A tyrosine on a strand of signal peptidase I from flowering plants (Mesangiospermae) is the landmark of this site, offering an aromatic ring and a hydroxyl among leucines and polar residues. A 71-residue minibinder meets the site with its second and third helices.

Target: MFLLWSTFSEIRFIPSSSMFPTLRVGDRIIIEKVVYLDENFSIARALLSSHSRASYFFRSPAINDIVTFRAPEQEPGFAKDSVFIKRIVAKAGDLVQVRDGSLYVNGVAQVENFIAERPSYTSNLTYVPKGHVYVLGDNRNNSYDSHNWGPLPMDKIVGKYVMCCYRPSNH

Starting binder: DEAVRRAMERLRRARGLTEIQQRLAELVRTARRRGKVTEARVQKAVKVHNDAEQAGRPIDPEDFVRLFEDQ

A model of the two together, with the target as the first chain:
């Protein structure tokens, strides 16, 4: 049971505050290994494109999924194959902009109860193309995400957050 | 007074941005349903909008819709 479970899942340590308050530095989290499929992708194509073990769960993108991925643009000071974690806030076909302290999707301000504080930046209006999602950290003003480098290709996603299994206490 | 005037101007600008985005989203949704729009055309419309905003000369929502419906 445990060996089979570890084939499809992993435990990761949270090293940054970009998902605060949802995830905190030092959290140990359970990640489900996934390949996210567009409606036009086949399971065979997804397996071939990964070149890794065929031990992934297949998922469709959903708003509010928290995902692990390899960034499409190298973040300064990080290794090329670094893995990041952010929230999906928009999907293919959406128009996205952060402005006036809110996330707007298709011209509608989103009510987001999970963010640390209102974003203080203004992003460009961005169209999310087919095969992509738009991701933001829950700590909106301390996250390097799609408002910096644009929509995320779904083939960069390597996992989906399931739960926090350990959170260090502060005295 | 000045604080009220600035607040009204800020509100007017935000309303204009909301209208443009809603109009563009509706256009994309309608044209995709009818098979008449490509992602390249949507990306061009988004670029025109962003360039105008950056230049401080936002395009009127009515003109924006007209510009991209005729293509």
């Amino acid at each position: 049971m445990f060996l089979l479970w570890s084939t499809f899942s992993e435990i990761r340590f949270i090293p940054s505050s970009s998902m605060f308050p949802t995830l905190r530095v030092g959290d140990r989290i359970i990640i489900e290994k996934v390949v996210y499929l567009d409606e036009n992708f086949s399971i065979a194509r997804a397996l071939l494109s990964s070149h890794s073990r065929a031990s992934y769960f297949f998922r469709s993108p959903a708003i509010n999924d928290i995902v692990t991925f390899r960034a499409p643009e190298q973040e300064p000071g990080f290794a090329k194959d670094s893995v990041f974690i952010k929230r999906i806030v928009a999907k293919a076909g959406d128009l996205v902009q952060v402005r006036d302290g809110s996330l707007y999707v298709n011209g509608v301000a989103q009510v987001e109860n999970f963010i640390a504080e209102r974003p203080s930046y203004t992003s460009n209006l961005t169209y999310v193309p087919k095969g992509h999602v738009y991701v933001l950290g829950d700590n909106r003003n301390n996250s390097y995400d799609s408002h910096n480098w644009g929509p995320l290709p779904m083939d960069k996603i390597v996992g989906k957050y399931v739960m926090c299994c350990y959170r260090p206490s502060n005295h | 007074d000045e604080a009220v005037r600035r607040a009204m101007e800020r509100l007017r600008r935000a309303r204009g941005l909301t209208e443009i985005q809603q109009r563009l989203a509706e256009l994309v949704r309608t044209a995709r349903r009818r098979g008449k729009v490509t992602e390249a055309r949507v990306q061009k419309a988004v670029k025109v909008h962003n360039d105008a905003e950056q230049a401080g000369r936002p395009i009127d929502p009515e003109d924006f819709v007209r510009l991209f419906e005729d293509q």

All structures and effects on binding here are computed, not measured, and may be mistaken. Each mutant is made from and compared with the parent, the best design so far.

Problem: What does Glu39→Ile, in the binder's third helix, do?

Solution: Predicted binding is far weaker, so the parent stays. Glu39 lies against target Tyr127, Pro129 and Lys130 and hydrogen-bonds to the Lys130 backbone. The mutant has no reliable bound structure to inspect, but a branched hydrocarbon may be a poor match for this partly polar spot.

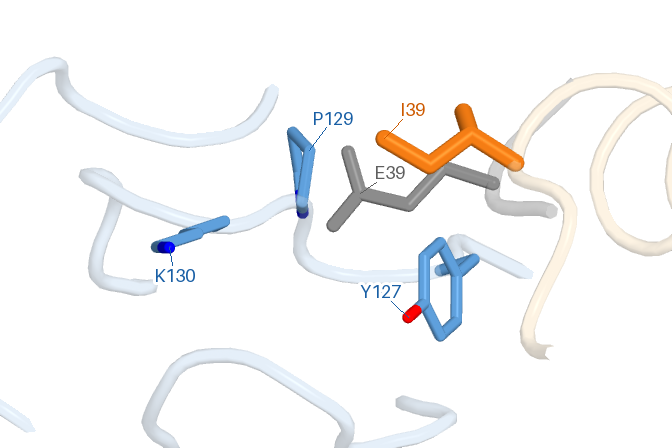
Glu39→Ile, with the old side chain gray, the new one orange, and target Tyr127, Pro129 and Lys130 blue. Here and below, any dashes link polar atoms that lie close in one sampled model; the text goes by what most predictions agree on, which may be fewer bonds.

Problem: What follows from pairing Arg32→Leu in the second helix with Gln43→Asn in the third?

Solution: The pair gives stronger predicted binding and becomes the parent. Arg32 only grazes target Gly93 and Tyr127, whereas Leu32 rests against the tyrosine. Asn43 gives up most of Gln43's contact with that tyrosine, and binder Gln22 gains contact with target Val108. A nonpolar side chain against the ring plausibly helps, but neither substitution can be credited alone.

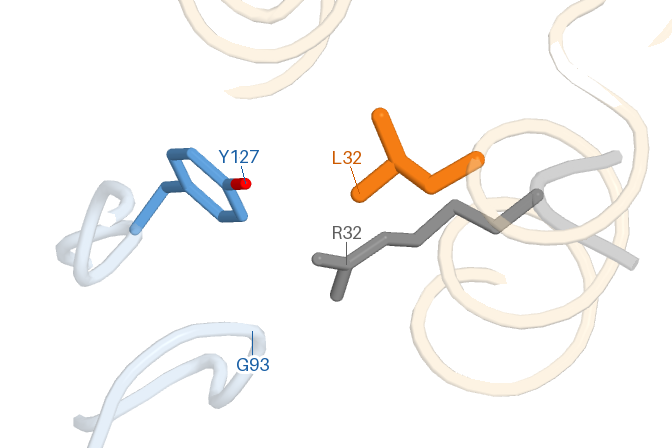
Arg32→Leu beside target Gly93 and Tyr127.

Problem: How does Leu32→Phe, in the second helix, fare?

Solution: Predicted binding becomes much weaker, and Leu32 is kept. Phenylalanine still meets target Tyr127, while binder Glu39 stops packing against target Lys130. These small shifts hardly explain so large a loss, though a bulky, rigid ring may fit poorly where leucine can adjust.

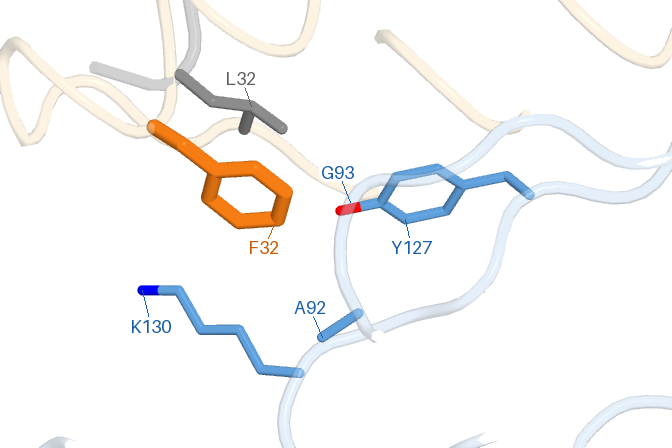
Leu32→Phe with target Ala92, Gly93, Tyr127 and Lys130.

Problem: What is the effect of Glu53→Gln in the third helix?

Solution: Binding is predicted to be stronger, making this mutant the parent. Both side chains hydrogen-bond to target Gln97. Since shape and partner are preserved, the benefit may come from removing a negative charge, which is costly to shield from water at an interface.

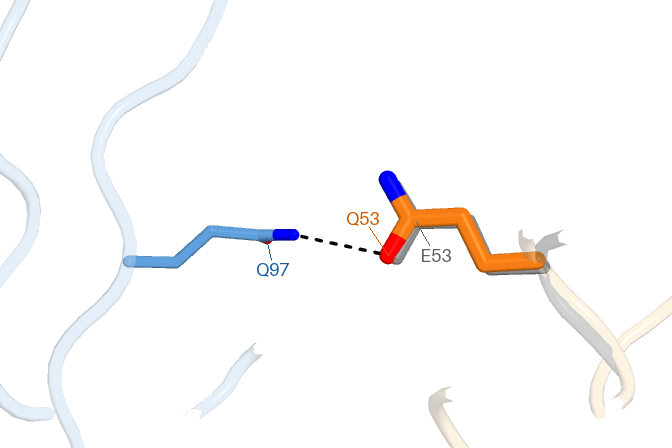
Glu53→Gln next to target Gln97.

Problem: What happens with Phe64→Leu in the fourth helix?

Solution: Predicted binding is about the same, so the parent is retained. Neither side chain makes lasting contact with the target. Binder Val28 picks up contact with target Tyr127, without evident benefit.

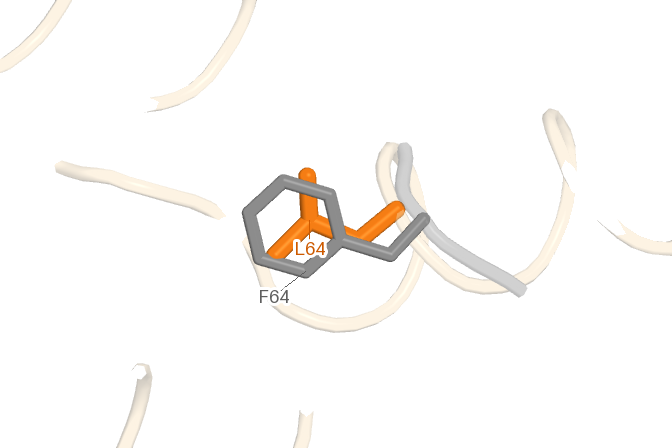
Phe64→Leu, with no target residue near enough to draw.

Problem: How do Glu39→Arg and Asn43→Ile act together in the third helix?

Solution: They leave predicted binding far weaker, and neither is kept. In the parent, Glu39 touches target Tyr127 and Pro129 and hydrogen-bonds to the tyrosine and the Lys130 backbone, while binder Asn43 hardly reaches the tyrosine. The mutant cannot be placed on the target with confidence. A positive charge near target Lys130 could be unfavorable, but Ile43 may share the blame.

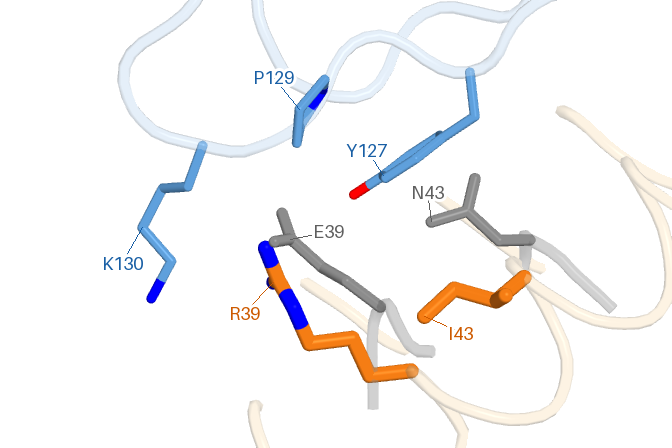
Glu39→Arg and Asn43→Ile, laid onto the parent's pose, with target Tyr127, Pro129 and Lys130.

Problem: Where does Leu17→Ile, in the second helix, lead?

Solution: It leads to stronger predicted binding and is carried forward. Either isomer lies against target Arg99. Elsewhere, binder Ala25 gains contact with target Leu95, and binder Val28 with target Tyr127. The backbone of binder Ala14 loses its hydrogen bond to Arg99, and binder Gln21 leaves target Leu125. Branching next to the backbone may reseat the helix in a way that improves its packing overall.

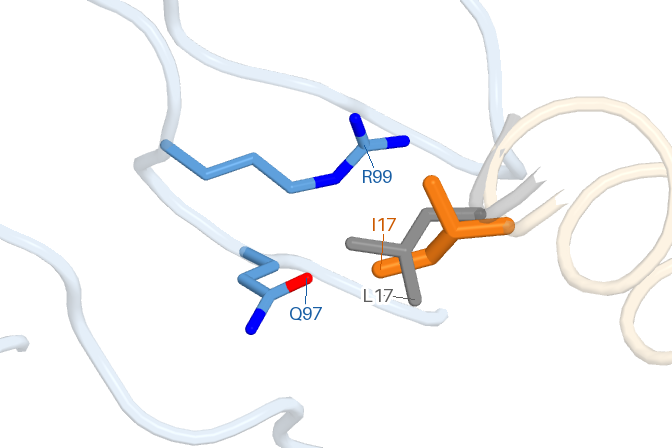
Leu17→Ile alongside target Gln97 and Arg99.

Problem: What does Gln53→Val do in the third helix?

Solution: Predicted binding hardly moves, and Gln53 stays. Valine loses the hydrogen bond to target Gln97 and finds no stable contact in its place. That bond therefore seems dispensable, which fits the idea that glutamine's advantage over glutamate is its neutrality.

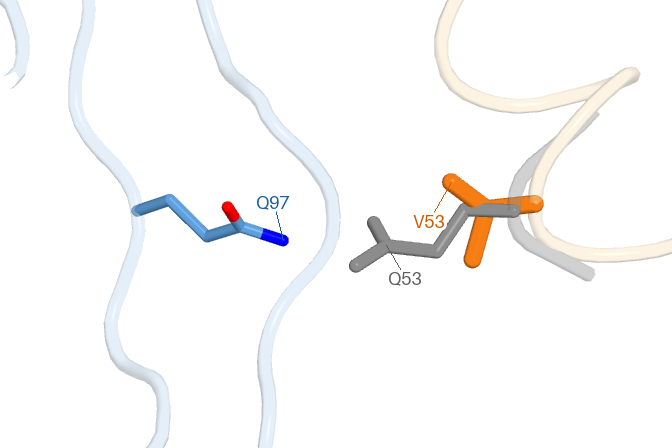
Gln53→Val near target Gln97.

Problem: How does the binder respond to Val42→Glu in its third helix?

Solution: Much weaker binding is predicted, so Val42 remains. Valine sits against target Tyr127, while the glutamate mutant yields no trustworthy bound arrangement. The substitution probably removes nonpolar packing and puts a charge where it would be partly buried.

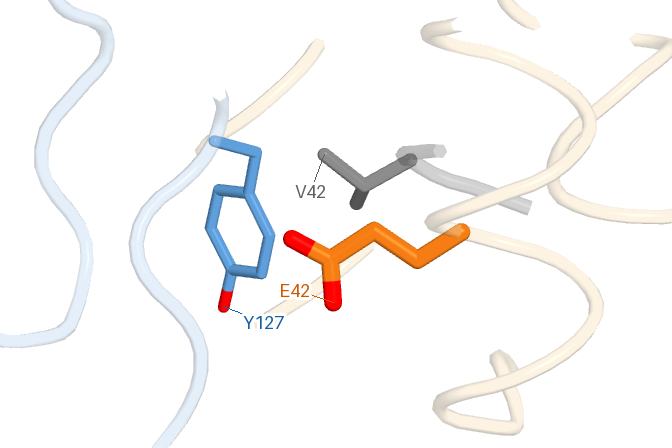
Val42→Glu, laid onto the parent's pose, with target Tyr127.

Problem: What comes of Thr18→Ser in the second helix together with Val37→Thr in a loop?

Solution: Predicted binding is weaker, and both are dropped. Thr18 hydrogen-bonds to target Arg99, whereas Ser18 bonds to the backbone of target Gly107. Binder Gln22 gains contact with target Val108, but binder Leu24 loses target Leu95. Position 37 has no persistent target contact in either form, so the serine is the likelier cause, although this mutant cannot separate the two.

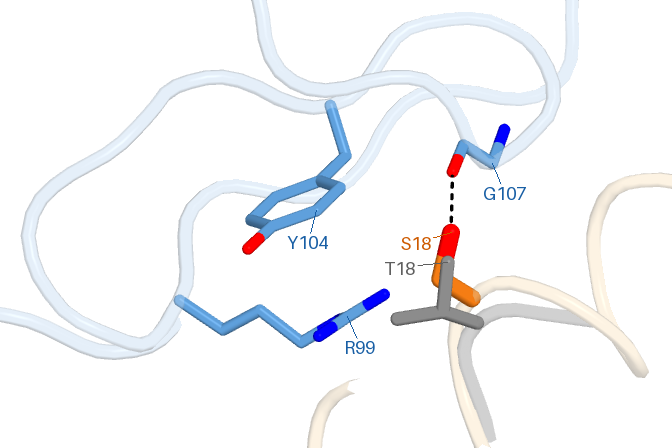
Thr18→Ser with target Arg99, Tyr104 and Gly107.

Problem: How does Ile17→Val, in the second helix, compare with the parent?

Solution: The two are about level in predicted binding, and Ile17 is kept. Valine preserves the contact with target Arg99. Like isoleucine and unlike leucine, it branches at the beta carbon, suggesting that shape matters more than size here.

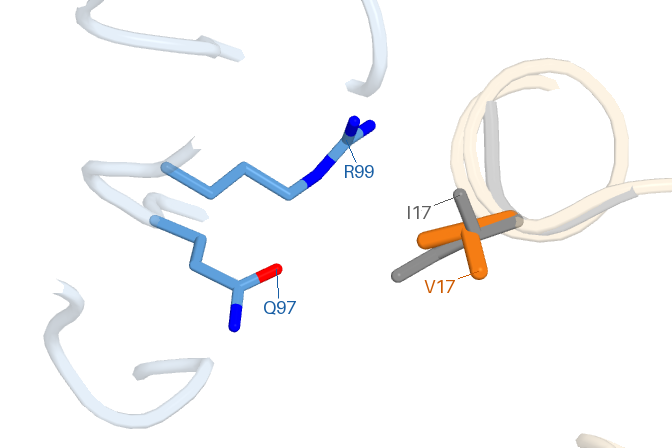
Ile17→Val beside target Gln97 and Arg99.

Problem: What results from Val42→Ile in the third helix?

Solution: Predicted binding is essentially unchanged, so the parent stands. Isoleucine also rests on target Tyr127, although binder Val28 loses its contact with that residue. The position appears to accept a slightly larger side chain that is still nonpolar.

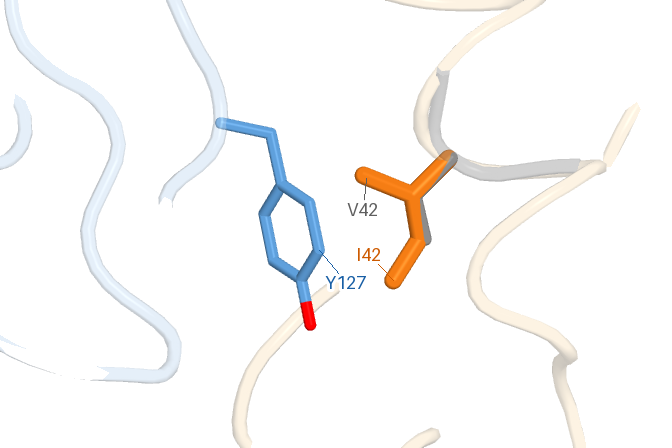
Val42→Ile next to target Tyr127.

Problem: What is the effect of His49→Phe in the third helix?

Solution: There is little difference in predicted binding, and His49 stays. Both rings lie against target Leu125, which suggests that histidine's nitrogens are not needed for this contact.

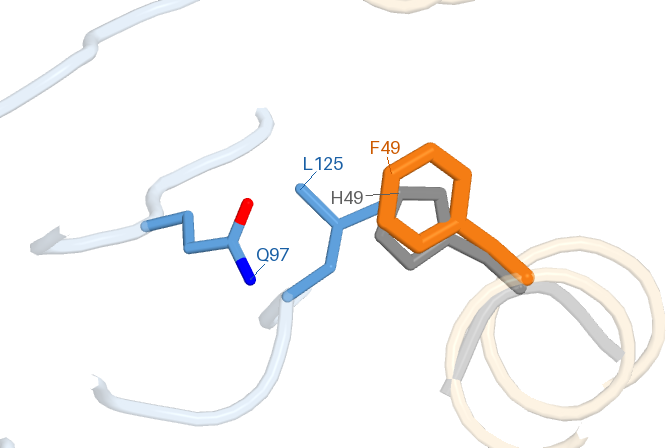
His49→Phe with target Gln97 and Leu125.

Problem: How does Glu39→Gln, in the third helix, fare?

Solution: Predicted binding holds about steady, and Glu39 is retained. Glutamine still touches target Tyr127, but loses the Pro129 contact and the hydrogen bonds to Tyr127 and the Lys130 backbone. Binder Val46 also parts from target Leu125. Neither the charge nor those bonds seem essential, so isoleucine's large penalty may instead reflect its shape or lack of polarity.

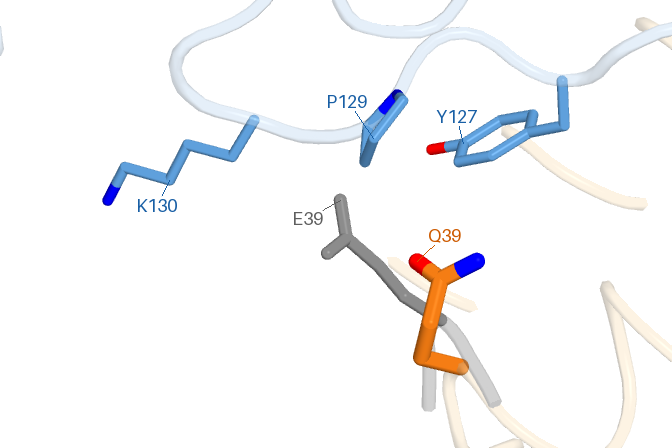
Glu39→Gln near target Tyr127, Pro129 and Lys130.

Problem: What happens with His49→Met in the third helix?

Solution: Binding is predicted to be much the same, leaving the parent in place. Methionine lies against target Leu125 as histidine does, so a flexible chain apparently covers this leucine as well as a ring.

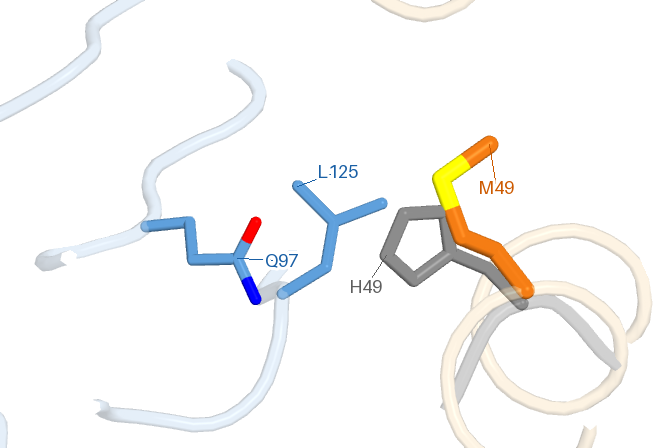
His49→Met alongside target Gln97 and Leu125.

The best design overall carries Leu17→Ile, Arg32→Leu, Gln43→Asn and Glu53→Gln. Its predicted binding is far stronger than the starting binder's, and its interface is modelled with confidence.

Final binder: DEAVRRAMERLRRARGITEIQQRLAELVRTALRRGKVTEARVNKAVKVHNDAQQAGRPIDPEDFVRLFEDQ

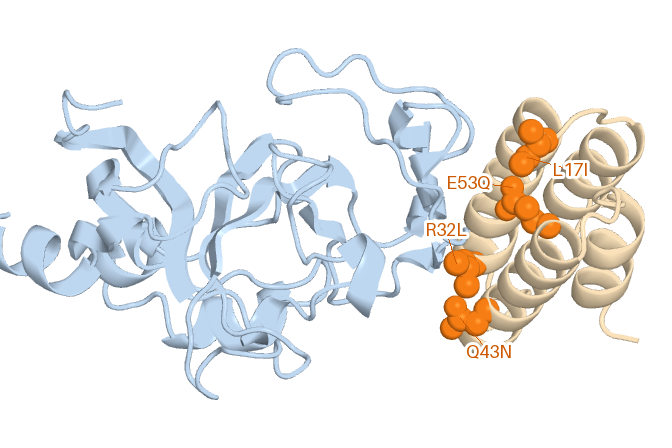
The final complex, with the target pale blue, the binder pale orange, and side chains that differ from the start as orange spheres.

The predictions favor a binder that surrounds target Tyr127 with modest aliphatic side chains: Val28, Leu32, and valine or isoleucine at 42. Beside them, position 39 suits a long polar residue, either glutamate or glutamine. At target Arg99, they favor isoleucine or valine at binder position 17 and probably a hydrogen-bonding threonine at 18. Position 53 does better uncharged, while position 49 can cover target Leu125 with histidine, phenylalanine or methionine.

The rest of the modelled interface, untested by substitution, consists of hydrogen bonds from binder Gln21, Gln22 and Asn50 and packing by binder Leu24, Ala25 and Val46. The predictions argue against phenylalanine at 32, isoleucine at 39 and glutamate at 42 or 53, and against the pairings of Arg39 with Ile43 and Ser18 with Thr37.